Mutating a nanobody against a hemerythrin-like protein

The target is a hemerythrin-like domain-containing protein from Gammaproteobacteria: MYTLEELQEQNNEISALCNVLAVLLEHPELRTNAFVCELLKRFREKVWMHLVFEDNPIYSELARHPDQAFSAVAEAFHDSAKEIRKRFAHYVKHACDPAAEQDLGEARAIIALIRERLAYESEQVFPLVRAHQQAGWRRD

The binder is a nanobody, numbered sequentially along its chain, and starts as: QVQLQESGGGLVQAGGSLRLSCAASGSDVSKAYMTWYRQAPGKQREWVATMYKSGLPLYASSVEGRFTLSRDNAKNTVYLQMNSLKPEDTAVYYCNLKRNAAAYWGQGTQVTVSS

All structures and binding effects here are computed predictions; none come from measurements.

Step 1. The template, meaning the best design so far, is the starting sequence. Its Y52, in the CDR2 loop, rests against target E116. What does Y52→K do to binding?

Prediction: Reduced binding, so the template stands. The variant has no reliable modelled pose. Lysine could in principle pair with glutamate, but the broad tyrosine ring probably matters more here.

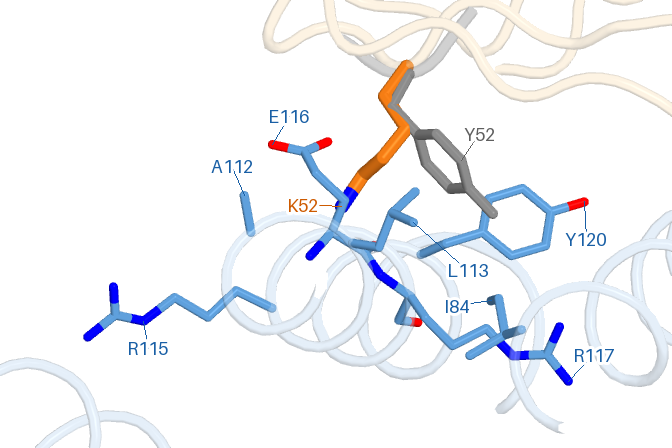
Y52→K overlaid on the template's pose near target E116 and Y120, with the old side chain gray, the new one orange and target residues blue. These views use one predicted model apiece and draw its polar contacts as dashes; a bond that most other predictions lack is treated as absent in the text.

Step 2. Binder L58 in CDR2 lies against target S80, I84 and L113, while A102 in CDR3 grazes target Q124. Could L58→M/A102→P cost the binder some grip?

Prediction: No, the grip tightens, and this becomes the template. M58 meets target E83, I84 and L113, and P102 makes no lasting contact. Framework residues R45 and S61 gain hydrogen bonds to target S71 and E83. Methionine plausibly suits the hydrophobic patch, but neither mutation can be credited alone.

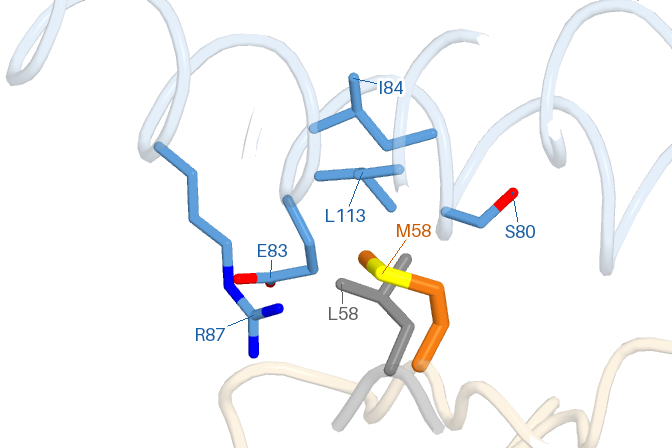
L58→M beside target E83, I84 and L113.

Step 3. Binder Y33 in CDR1 sits against target Y120 and Q124 and hydrogen-bonds to E123. Binder L56 in CDR2 touches target L113 and E116. Does Y33→W/L56→I improve on the template?

Prediction: No, binding declines sharply, and the template stays. No dependable pose emerges. The bulkier ring or isoleucine's earlier branching may fit poorly, but contacts cannot settle which.

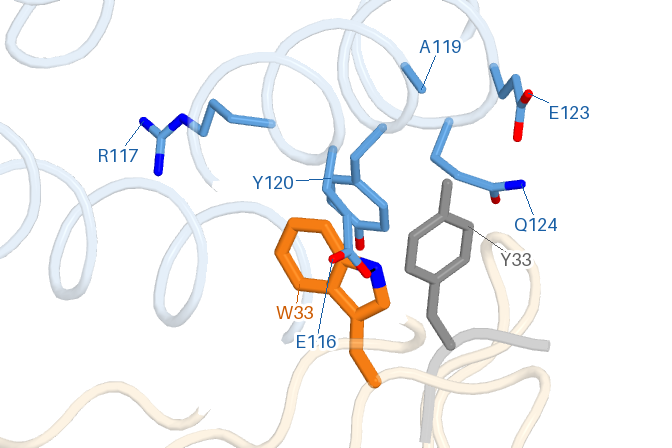
Y33→W near target Y120, E123 and Q124.

Step 4. Binder M58 contacts target E83, I84 and L113. In CDR3, K98 touches target V73 and hydrogen-bonds to Q124, while N100 has no stable partner. Does M58→L/K98→A/N100→G retain, exceed or fall short of the template's binding?

Prediction: It exceeds it, and all three mutations carry forward. The restored L58 lies against target S80, E83 and I84, A98 rests on Q124, and G100 brushes Q124. Smaller residues may let CDR3 settle more comfortably, though the individual effects are not separable.

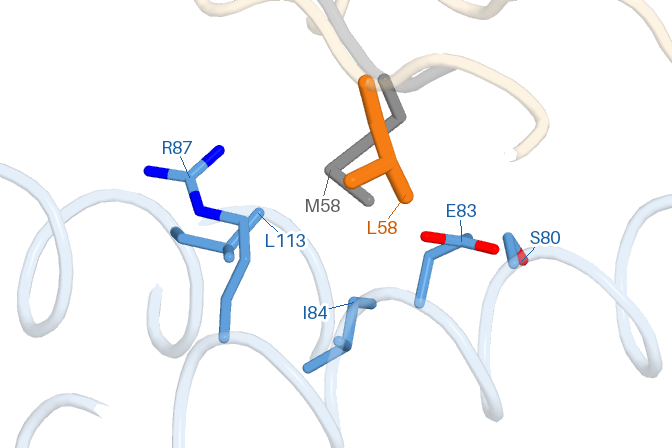
M58→L beside target S80, E83 and I84.

Step 5. Binder Y33 still contacts target Y120, E123 and Q124, and R99 in CDR3 only skims Q124. Could Y33→K/R99→N give a tighter hold?

Prediction: No, a much looser hold, and both are dropped. The variant cannot be placed with confidence. A positive charge near target E123 may be a poor substitute for a ring, although R99→N could also contribute.

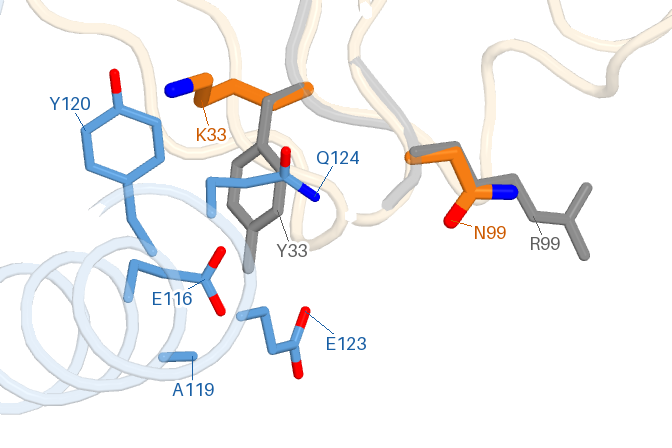
Y33→K/R99→N overlaid on the template's pose near target Y120, E123 and Q124.

Step 6. Neither binder M34 in CDR1 nor P102 in CDR3 touches the target consistently. Does M34→I/P102→G reduce affinity?

Prediction: No, it raises it, giving a new template. I34 stays out of contact, and G102 lightly meets target F70, Q124 and L128. Binder A103 now rests on target A69, N96 hydrogen-bonds to that residue's backbone, and the Y59 backbone bonds to target R87. The benefit may be indirect, through a more flexible CDR3 or altered packing within the nanobody.

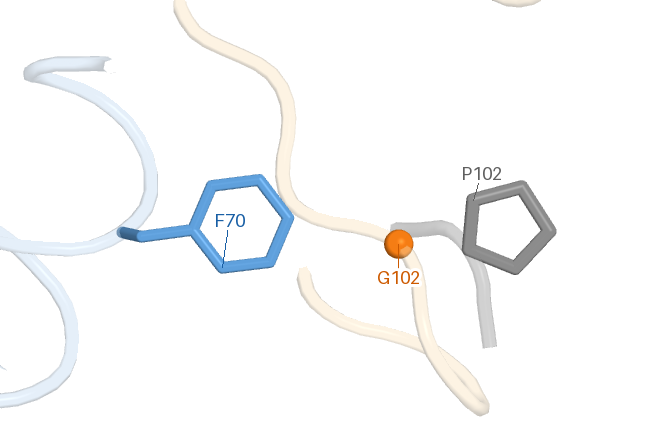
P102→G near target F70.

Step 7. Binder Y33 lies along target Y120 and Q124, with a hydrogen bond to E123. What is the binding consequence of Y33→Q?

Prediction: Reduced binding, so tyrosine stays. Q33 touches and hydrogen-bonds to target Y120 but loses E123 and Q124. A flexible amide apparently cannot span this site as the ring does.

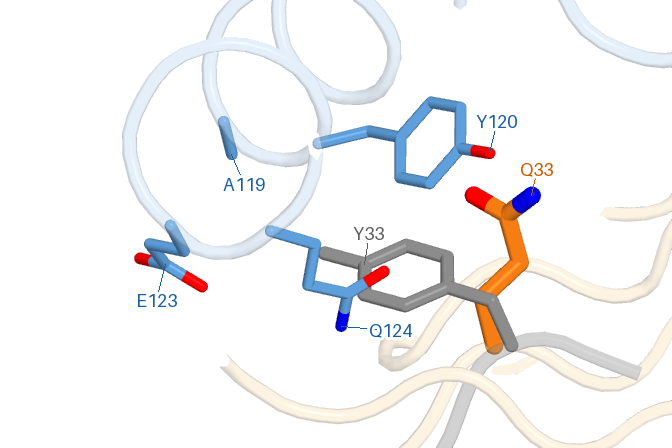
Y33→Q beside target Y120, E123 and Q124.

Step 8. Binder Y52 now leans on both target E116 and Y120. Could Y52→S loosen the grip?

Prediction: Yes, greatly, and the template is kept. No trustworthy pose is found. Serine keeps a hydroxyl but lacks the ring, so together with the lysine result this suggests that the aromatic surface is what counts.

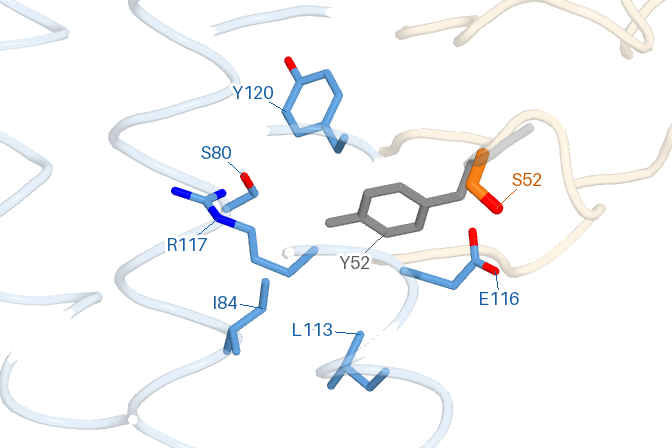
Y52→S overlaid on the template's pose near target E116 and Y120.

Step 9. Binder Y33 engages target Y120, E123 and Q124, and L58 nestles among target S80, E83, I84, R87 and L113. Compared with the template, does Y33→W/L58→A bind better?

Prediction: No, binding declines steeply, and neither is kept. W33 touches the same residues but lacks the hydrogen bond to target E123. A58 only just reaches target L113, and nearby binder Y59 and S61 lose hydrogen bonds. Both the missing bond to E123 and the underfilled patch could be responsible.

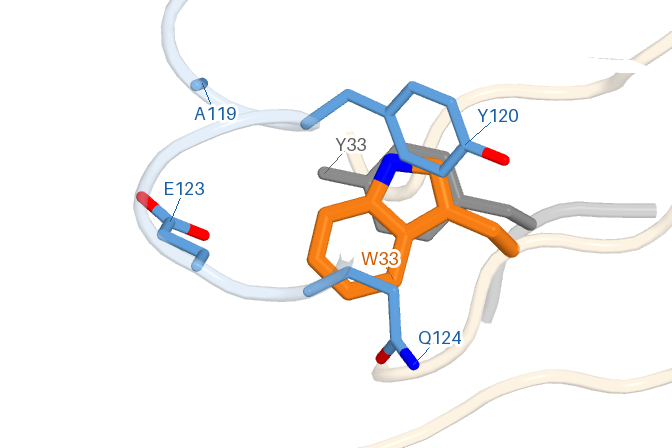
Y33→W beside target Y120, E123 and Q124.

Step 10. Binder L58 covers the patch around target I84 and L113, and its CDR2 neighbour Y59 makes a backbone hydrogen bond to target R87. Does L58→D/Y59→F match, exceed or fall short of the template?

Prediction: It falls far short and is set aside. D58 contacts only target L113, F59 grazes E83, and the salt bridge from binder E64 to target R87 disappears. A carboxylate probably sits badly between hydrophobic residues and acidic target E83, though Y59→F may share the blame.

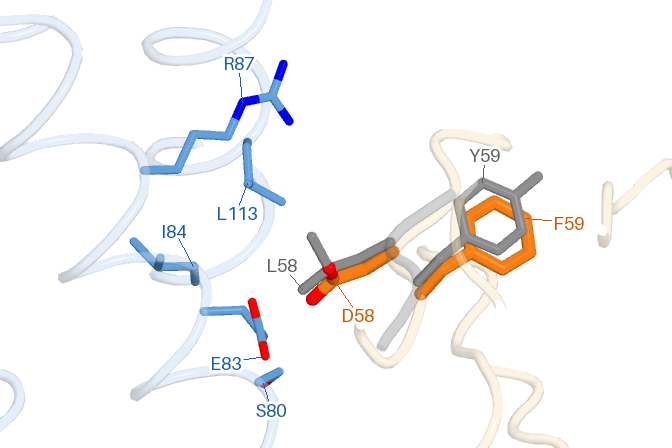
L58→D/Y59→F near target E83, I84, R87 and L113.

Step 11. Binder Y33 holds target Y120, E123 and Q124, while L56 rests on target A112 and E116. Could Y33→N/L56→G tighten the hold?

Prediction: No, the hold is far looser, and the template remains. There is no convincing pose to inspect. Both mutations shrink contacting residues, which likely removes too much packing surface.

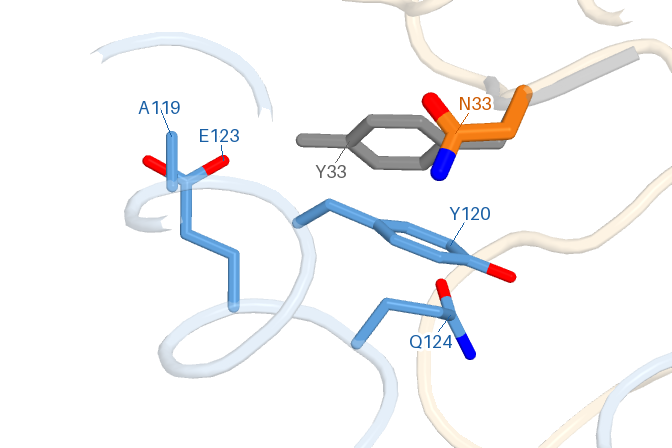
Y33→N overlaid on the template's pose near target Y120, E123 and Q124.

Step 12. Binder A103 in CDR3 sits against target A69 and F70. Does A103→G lower affinity?

Prediction: Yes, it lowers it, so alanine stays. G103 makes only faint contact with target A69 and loses F70. The methyl group seems to supply useful hydrophobic packing, and glycine may also leave the loop too mobile.

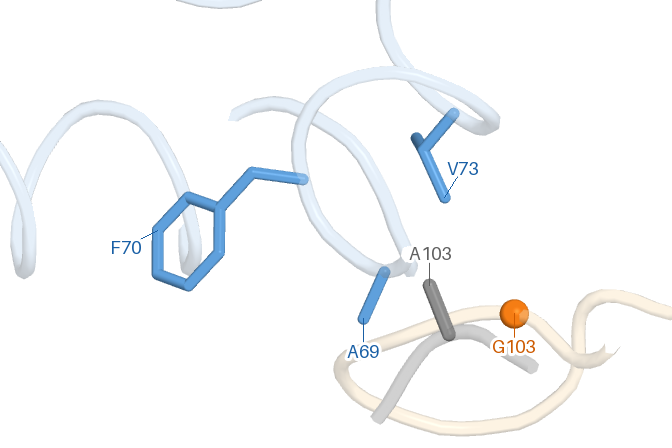
A103→G beside target A69 and F70.

Step 13. Binder Y33 still packs against target Y120 and Q124 and hydrogen-bonds to E123. How does Y33→H affect binding?

Prediction: Enhanced binding, and the variant becomes the template. H33 keeps those interactions, reaches target A119, and adds a backbone hydrogen bond to Q124. The backbone of binder A98 also bonds to target Q124, while those of R99 and G100 let go. Histidine probably fits because it combines a compact ring with a donor for E123, a combination that tryptophan, lysine and the amides lack.

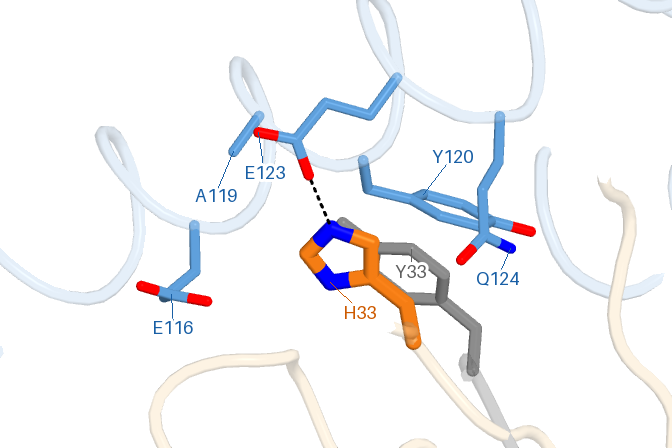
Y33→H beside target A119, Y120, E123 and Q124.

Step 14. Binder A98 rests on target Q124 and hydrogen-bonds to it through the backbone. Could A98→Q cost the binder some grip?

Prediction: Yes, the grip loosens greatly, and alanine is retained. Q98 touches target V73 and hydrogen-bonds to Y120, but the pose shifts. Binder H33 loses target A119 and its bonds to E123 and Q124. In this template, the longer side chain seems to gain its contacts at the expense of more valuable ones.

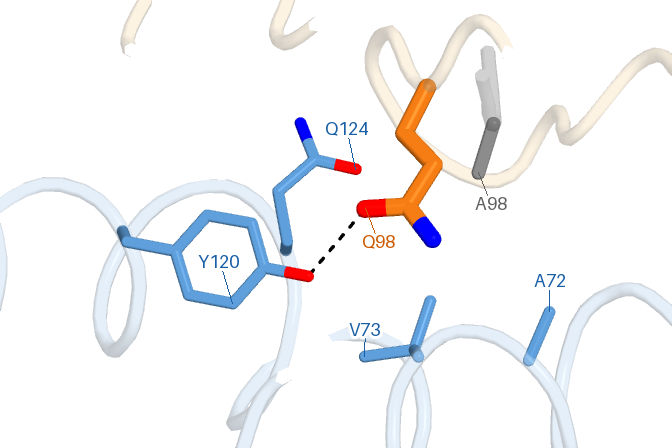
A98→Q near target V73, Y120 and Q124, with the old binder overlaid on the new pose.

Step 15. Binder L58 contacts target S80, E83, I84, R87 and L113, and L97 in CDR3 brushes target Q124. Is binding improved by L58→Q/L97→M?

Prediction: No, binding declines, and the template holds. Q58 hydrogen-bonds to the backbone of target S80 and touches L113, but gives up E83, I84 and R87. M97 has no regular contact, and binder H33 again loses its hydrogen bonds. A polar residue probably suits the patch less well than leucine, though neither mutation is tested alone.

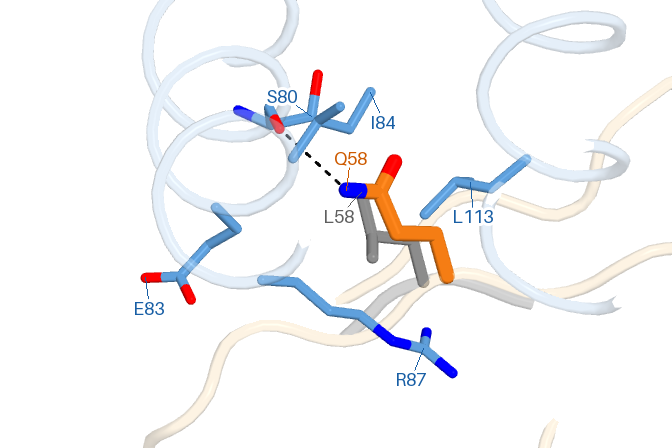
L58→Q beside target S80, I84 and L113.

Step 16. In CDR3, binder A98 packs against target Q124, A101 skims target F70, L128 and A131, and Y104 grazes target A69. Does A98→S/A101→N/Y104→R retain, exceed or fall short of the template's binding?

Prediction: It falls short and is not adopted. S98 keeps the backbone bond to target Q124 but not the packing, N101 lightly touches L128 and A131, and R104 finds no steady partner. Binder A103 also loses target F70. Added polarity may suit this largely hydrophobic surface poorly.

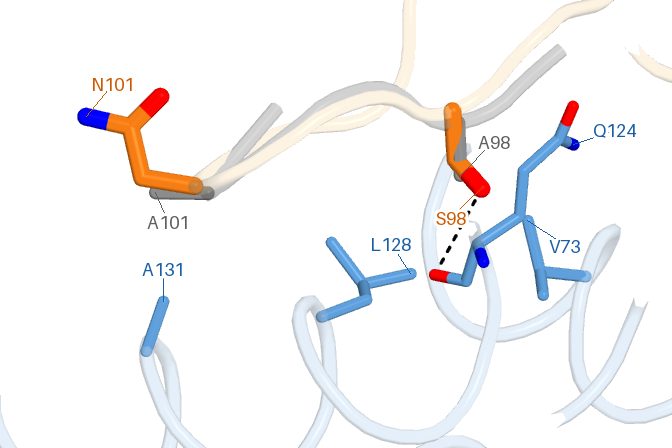
A98→S/A101→N near target Q124, L128 and A131.

The best design is the one from step 13, predicted to bind far better than the start. It differs from the starting sequence by Y33→H/M34→I/K98→A/N100→G/A102→G.

Its sequence is: QVQLQESGGGLVQAGGSLRLSCAASGSDVSKAHITWYRQAPGKQREWVATMYKSGLPLYASSVEGRFTLSRDNAKNTVYLQMNSLKPEDTAVYYCNLARGAGAYWGQGTQVTVSS

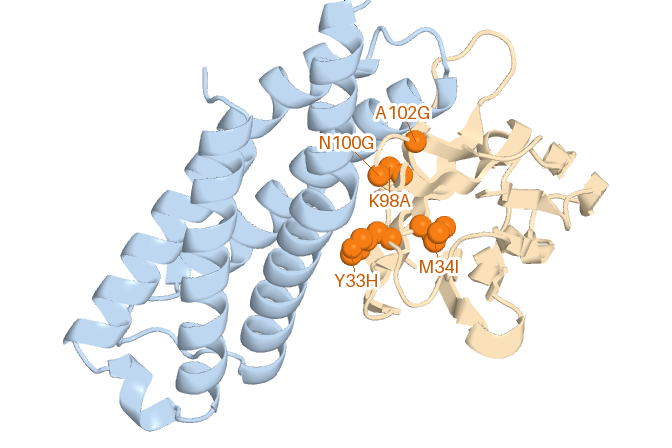
The final complex, with the target pale blue, the binder pale orange, and side chains that differ from the start as orange spheres.

On this helical target surface, the predictions favor a compact, hydrogen-bonding ring at binder position 33, with histidine ahead of tyrosine, to engage target Y120, E123 and Q124. They favor tyrosine at 52 against target E116 and Y120, and a hydrophobic residue at 58, such as leucine, over target I84 and L113. In CDR3 they favor small residues: alanine at 98 against target Q124, alanine at 103 against A69 and F70, and, less certainly, glycine at 100 and 102.

The modelled interface also uses binder L56 against target A112 and E116, framework Y37, W47 and W105 along the helix spanning target Q68 to E83, and salt bridges from binder R45, K53 and E64 to target E75, E123 and R87, respectively. None of these is tested alone.

The predictions argue against losing the ring at binder position 33 or 52, glutamine at 98 and glycine at 103. On evidence from combined mutations only, they also disfavor tryptophan at 33 and small, polar or charged residues at 58.